User: The target is human protein Hikeshi: MFGCLVAGRLVQTAAQQVAEDKFVFDLPDYESINHVVVFMLGTIPFPEGMGGSVYFSYPDSNGMPVWQLLGFVTNGKPSAIFKISGLKSGEGSQHPFGAMNIVRTPSVAQIGISVELLDSMAQQTPVGNAAVSSVDSFTQFTQKMLDNFYNFASSFAVSQAQMTPSPSEMFIPANVVLKWYENFQRRLAQNPLFW

The starting minibinder is: SPIQEEFEKLMERAEWHFEFAERYYEKGDKEYALLYFEFAARIFRKAAELAKKNNDPESYKEAIEYAEEAQKYAEEIQKELEK

Here is the predicted structure of the unmutated complex.
């Protein structure tokens, strides 16, 4: 039904169903996470007139869960990127998950998805930093990461004329890095969430 | 009055959704722009129903006009997404 993705980690597709209408993903080492992608698997749409409210939960200094409304996913918006880096000391939101998932290690947070009526979802306002997410933000982040990687890798490139001969050393022509960069950039422009 | 306070809270929430919709549209996220314009319209209509029950035709007219504006934007964006 749902997937959850953090950059550099395996995608999660097996949410823990904690109620008929509530699903949870664990996020170990959440303090290193800046963004989370939540998306619908293409097999089961929301019932008509319903959608998903997406929450982020982290343990406070007392180990009690703090839940924050990140935003929504619906049949018309089946995937969304949420920024969570600014929420780890934020104020809690009203939420429907109760206390059933509060006992976690201090380094584990959760993403909660509550299937609700659209009318009920409209009564909620997401936390400010998470509520203004866009594909453009992830595209810009990914583009900057690719530029940084290319510049870094290219700084170690040497021409064959400048190298000391060594039969045991392997070298990558600098144009291979550029070709990979251009291909990845093209794929990202076609589908910003292909990764 | 408690009813006037509820009306003002609904109008404020709908305006927040309307502003979110505008910001998402400017950023090119038409799917979220559509979602938040639709949410704004729903809440403006809820505020209008409250004003009607309270026999407040000026507030009713205000809320309905905002609801119709939000719905118009949602319909335009829906057409864009169908292309």
């Amino acid at each position: 039904m749902f997937g959850c993705l953090v950059a550099g980690r395996l995608v999660q597709t097996a949410a823990q169903q904690v109620a008929e209408d509530k699903f949870v993903f664990d996020l170990p080492d959440y303090e290193s996470i800046n963004h989370v992608v939540v998306f619908m698997l293409g097999t089961i749409p929301f019932p008509e007139g319903m959608g998903g409210s997406v929450y982020f939960s982290y343990p406070d200094s007392n180990g009690m869960p703090v839940w924050q409304l990140l935003g929504f996913v619906t049949n018309g918006k089946p995937s969304a990127i949420f920024k969570i880096s600014g929420l780890k000391s934020g104020e809690g939101s009203q939420h429907p998950f109760g206390a059933m998932n509060i006992v976690r290690t201090p380094s584990v947070a959760q993403i909660g998805i509550s299937v609700e009526l659209l009318d009920s979802m409209a009564q909620q306002t997401p936390v400010g930093n998470a509520a203004v997410s866009s594909v453009d933000s992830f595209t810009q982040f990914t583009q900057k990461m690719l530029d940084n990687f290319y510049n870094f890798a290219s700084s170690f490139a040497v021409s064959q004329a400048q190298m000391t001969p060594s039969p045991s050393e392997m070298f990558i022509p600098a144009n291979v890095v550029l070709k990979w960069y251009e291909n990845f950039q093209r794929r990202l422009a076609q589908n910003p969430l292909f990764w | 009055s408690p009813i006037q306070e509820e009306f003002e809270k609904l109008m404020e929430r709908a305006e927040w959704h309307f502003e979110f919709a505008e910001r998402y549209y400017e950023k090119g996220d038409k799917e979220y722009a559509l979602l938040y314009f639709e949410f704004a319209a729903r809440i403006f209509r809820k505020a209008a129903e409250l004003a009607k029950k309270n026999n407040d035709p000026e507030s009713y007219k205000e809320a309905i006009e905002y609801a119709e504006e939000a719905q118009k934007y949602a319909e335009e964006i829906q057409k864009e997404l169908e292309k």

All structures and binding effects here are computed estimates that await experimental testing.

Is the K27→M, I43→V design a stronger or weaker binder than this parent sequence?

Expert: Neither, it is predicted to be about on par, so the parent stays. In the binder's second helix, the smaller V43 rests against target A122 just as isoleucine does. In the first helix, M27 only grazes target V135, where lysine has no steady contact.

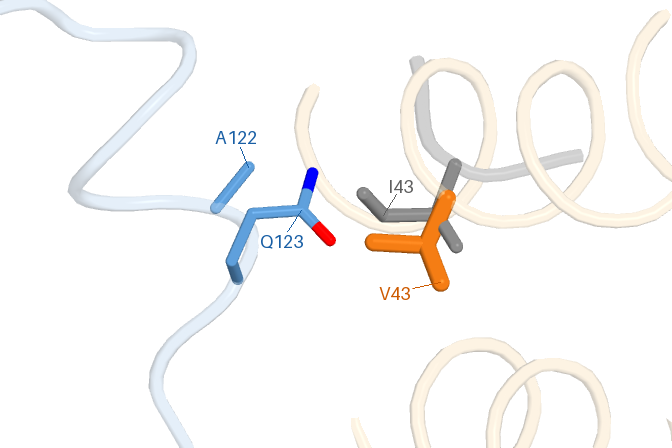
I43→V beside target A122 and Q123, with the old side chain gray, the new one orange and target residues blue. Only one of the repeated predictions is pictured each time, with dashes for its possible hydrogen bonds; some don't hold up in repeat predictions, and the text doesn't count them.

User: Could you check whether Y24→F with D29→W gives the target a stronger partner?

Expert: No, a far weaker one by prediction, and the parent stays. In the parent, Y24 hydrogen-bonds to the backbone of target A131, and loop residue D29 forms a salt bridge with target K77. The changes remove both the hydroxyl and the charge, which may explain the loss, but the new design cannot be placed reliably.

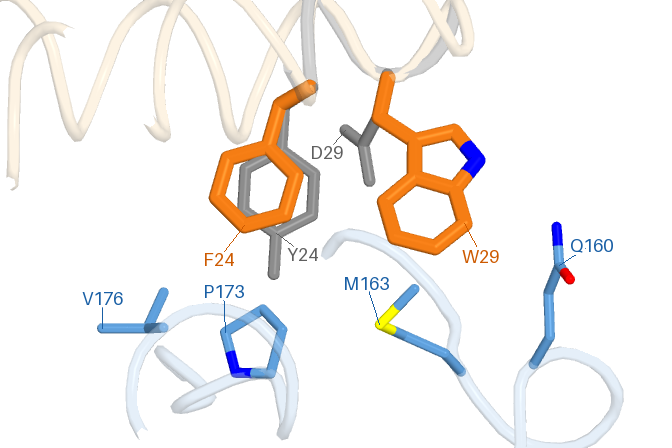
Y24→F and D29→W, with the parent overlaid on the new pose near target Q160, M163, P173 and V176.

User: Claim: the D29→K, F39→R, R42→H design and the parent bind about equally. True or false?

Expert: False; it is predicted to bind far worse and is dropped. The parent's F39 sits on a hydrophobic patch of target F72, L118, M121 and A122, while its D29 and R42 pair with target K77 and D119. Putting a charge on that patch and disrupting both pairs could each hurt, though the resulting pose is uncertain.

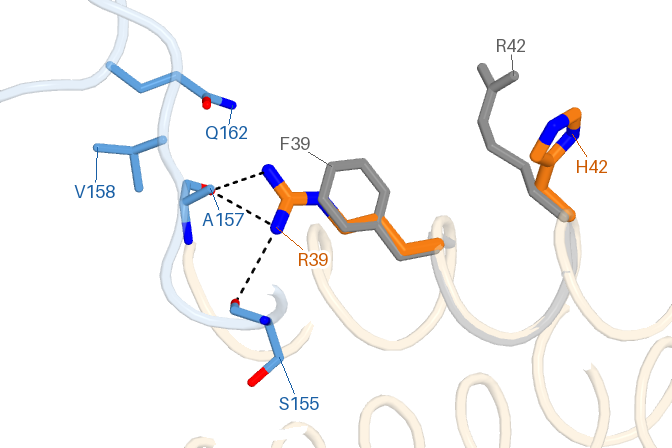
F39→R and R42→H, with the parent overlaid on the new pose near target S155, A157, V158 and Q162.

User: So if I introduce W16→Y, R23→K and K27→A, does binding go down?

Expert: No, predicted binding goes up, and this becomes the parent sequence. Y16 keeps tryptophan's contact with target T125, adds packing on P126 and hydrogen-bonds to the backbone of P126 and G128. Binder F20 and Y36 also reach P126. Binder position 23 stays unengaged, and A27 brushes target S133 and S134. The added contacts around P126 plausibly help, but no change is tested alone.

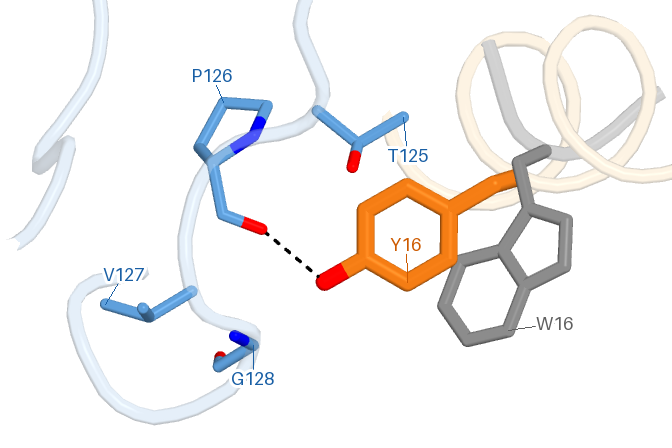
W16→Y beside target T125, P126, V127 and G128.

User: Would you expect Y24→I, Y32→E, Y36→R and R42→V to loosen the binder's hold?

Expert: No, the modelled hold is about unchanged, and the parent stays. Removing the tyrosines costs their contacts with target A131, F72, A80 and P126. E32 instead forms a salt bridge with target K77, while V42 trades arginine's salt bridge for packing on target L118 and D119. The binder shifts and its R13 finds new hydrogen bonds, so gains may offset losses.

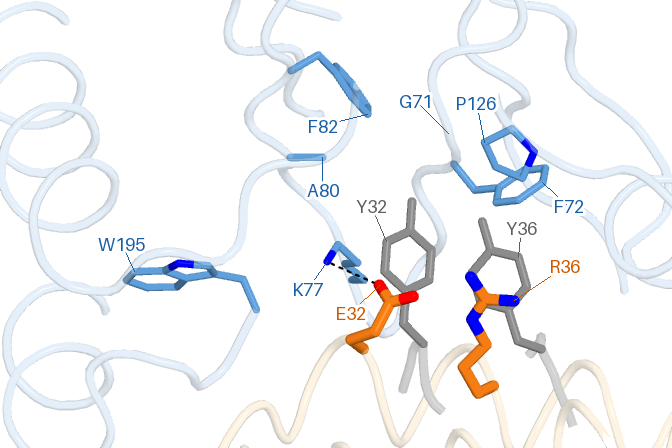
Y32→E and Y36→R with target residues including F72, K77, A80 and P126.

User: Is the A27→L, E49→Q design a stronger binder?

Expert: No, it is predicted to bind about as well, so neither change is kept. L27 packs against target S133 and makes a backbone hydrogen bond to it, where alanine hardly reaches, yet this brings no clear benefit. Binder position 49 has no lasting contact either way.

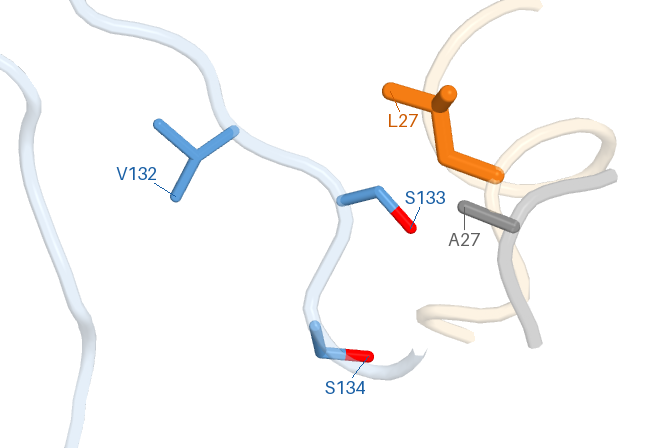
A27→L beside target V132, S133 and S134.

User: Is the A27→L, Y32→E, Y36→K design stronger or weaker than the parent?

Expert: Weaker in the predictions, so it is set aside. E32 pairs with target K77, but both tyrosines' contacts with target F72 vanish, and K36 finds no partner. The binder shifts, bringing L27 onto target V135 and T139. Lost aromatic packing may matter, although the earlier design tolerates similar losses, so the accompanying changes probably count too.

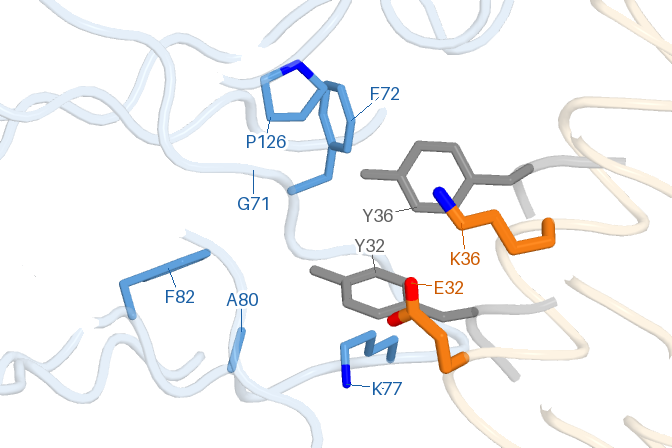
Y32→E and Y36→K with target residues including F72, K77, A80 and P126.

User: Could you check whether K23→L with A27→L makes a stronger partner?

Expert: No, a weaker one is predicted, and the parent stays. L27 adds packing on target S133 and hydrogen bonds with S134, while L23 skims target A131, which lysine leaves alone. These gains do not explain the decline. One possibility is that a largely exposed position 23 suits a charged side chain better.

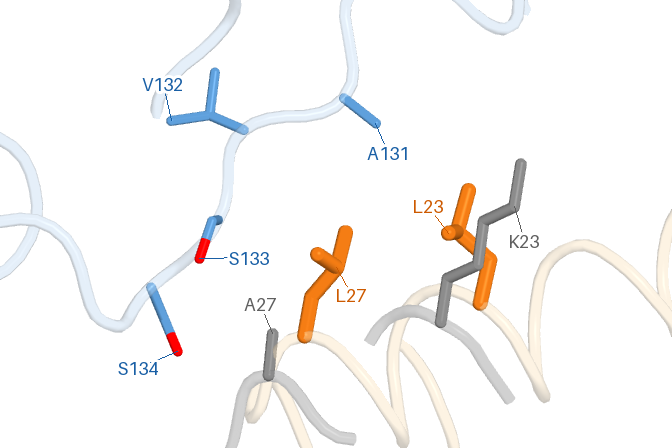
A27→L and K23→L beside target A131, V132, S133 and S134.

User: Claim: A27→L with K30→P leaves binding about equal. True or false?

Expert: False; computed binding is worse, so the parent stays. L27 again meets target S133, and position 30 has no steady contact before or after. However, binder F20 and E31 lose their packing on target P126 and K77, respectively. Proline may alter the backbone where the second helix begins.

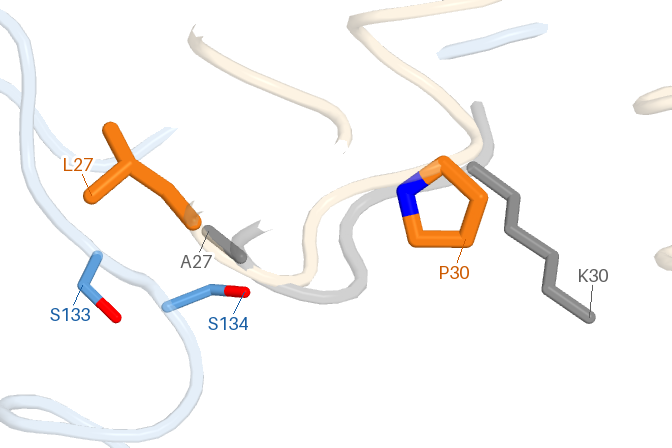
A27→L and K30→P with target S133 and S134.

User: If I introduce Y16→H, F20→W, K23→R, A27→M and I43→V, does binding drop?

Expert: No, it is predicted to rise, and this is the new parent sequence. M27 packs on target S133, V43 keeps target A122, and binder R42 gains packing on L118 and A122. Yet H16 retains only target T125, W20 loses phenylalanine's contacts with P126 and G128, and R23 stays free. The contacts do not readily account for the gain.

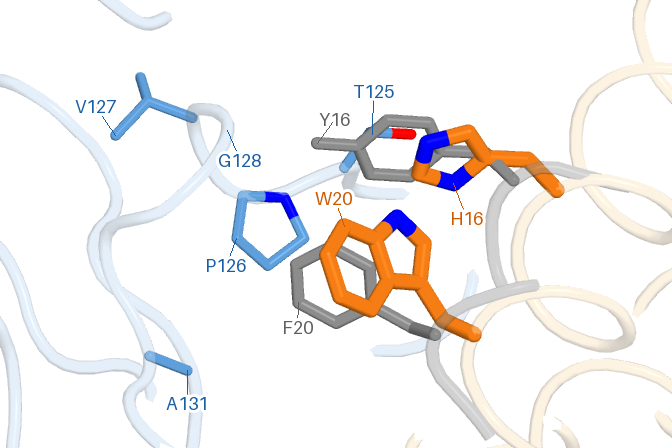
Y16→H and F20→W beside target T125, P126, V127, G128 and A131.

User: Would you expect Y24→M, D29→S, Y32→M and Y36→M to loosen the hold?

Expert: Yes, the predicted hold loosens greatly, and the design is dropped. It gives up the charge that pairs with target K77, both rings that engage target F72, and a faint touch on A131. No dependable pose emerges, and the cost cannot be assigned to one change.

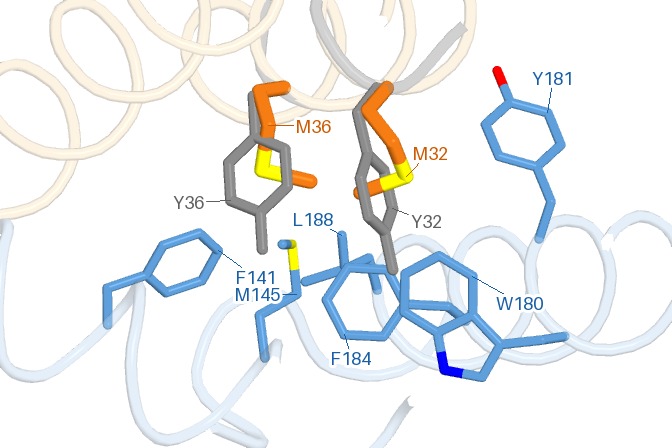
Y32→M and Y36→M, with the parent overlaid on the new pose near target F141, M145, W180 and F184.

User: Is the L10→M, H16→W, E19→Q, E26→D, M27→W design a stronger binder?

Expert: Yes, it is predicted to be stronger and becomes the parent sequence. Where methionine meets only target S133, W27 spreads over A131, V132 and S133 and makes a backbone hydrogen bond to S134. W16 covers target P126 as well as T125. Binder M10, Q19 and D26 make no steady contacts, so the broad rings are the likeliest contributors, though neither is isolated.

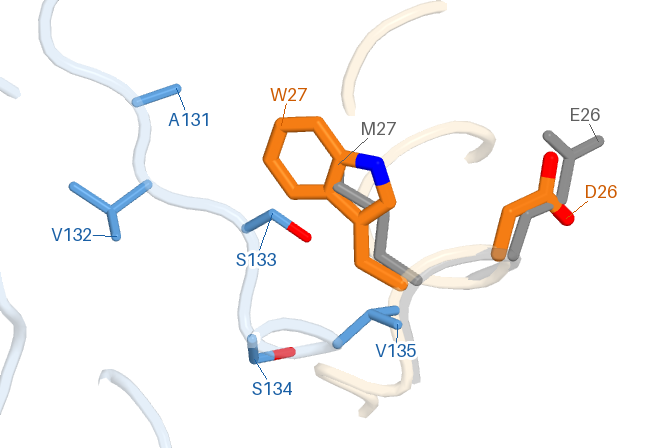
M27→W and E26→D beside target A131 through V135.

User: Is the Y32→W design stronger or weaker than the parent?

Expert: Far weaker by prediction, so Y32 stays. Tryptophan still packs on target F72, K77 and A80 and adds F82, but loses the hydrogen bond to the F72 backbone. Binder E31 replaces D29 in the salt bridge to K77, and W20 and W27 lose some packing. This suggests that the site suits tyrosine's hydroxyl and size, and that a bulkier ring disturbs nearby contacts.

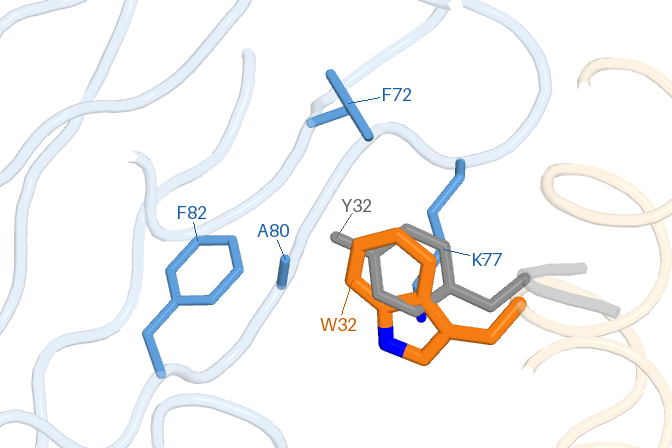
Y32→W among target F72, K77, A80 and F82.

User: Could you check whether Q19→E with K46→R gives a stronger partner?

Expert: No, an equivalent one is predicted, and the parent stays. R46 settles against target Q123, which lysine only brushes, while binder position 19 remains unengaged. The extra contact seems to add little.

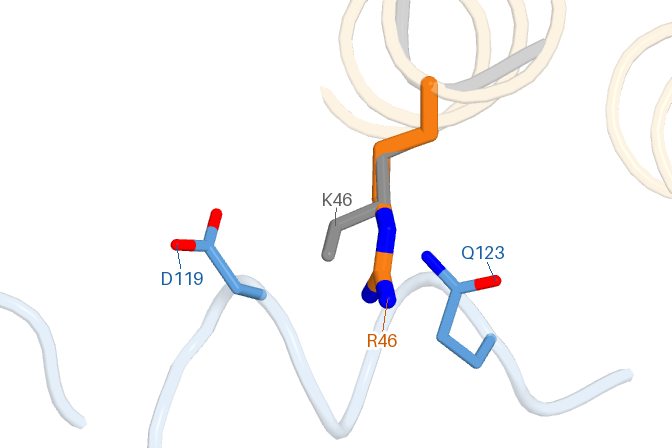
K46→R beside target D119 and Q123.

User: Which design is best overall?

Expert: The current parent, which is predicted to bind far better than the start: SPIQEEFEKMMERAEWHFQWAERYYDWGDKEYALLYFEFAARVFRKAAELAKKNNDPESYKEAIEYAEEAQKYAEEIQKELEK

It carries L10→M, E19→Q, F20→W, E26→D, K27→W and I43→V, with W16 and R23 back as they began.

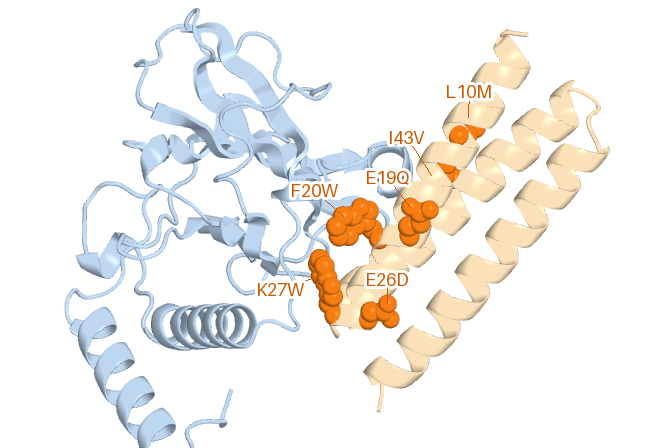
The final complex, with the target pale blue, the binder pale orange and side chains that differ from the start as orange spheres.

User: What does this target want from a binder?

Expert: The predictions favor large aromatics on the first helix, with W16, W20 and W27 lying along the target's T125 to S134 stretch. Nearby, binder R13 and H17 supply hydrogen bonds around target Q123.

On the second helix, they favor Y32 for its packing and its hydrogen bond to the target's F72 backbone. Binder L35, Y36, F39 and a valine or isoleucine at 43 cover the hydrophobic surface around target F72 and A122. Binder D29 and R42 complement the charges of target K77 and D119, though R42 is replaceable in one design.

The clearest change to avoid is Y32→W. Designs that replace D29, put a charge at 39, or carry L23 or P30 are also predicted to bind worse, although each includes other changes.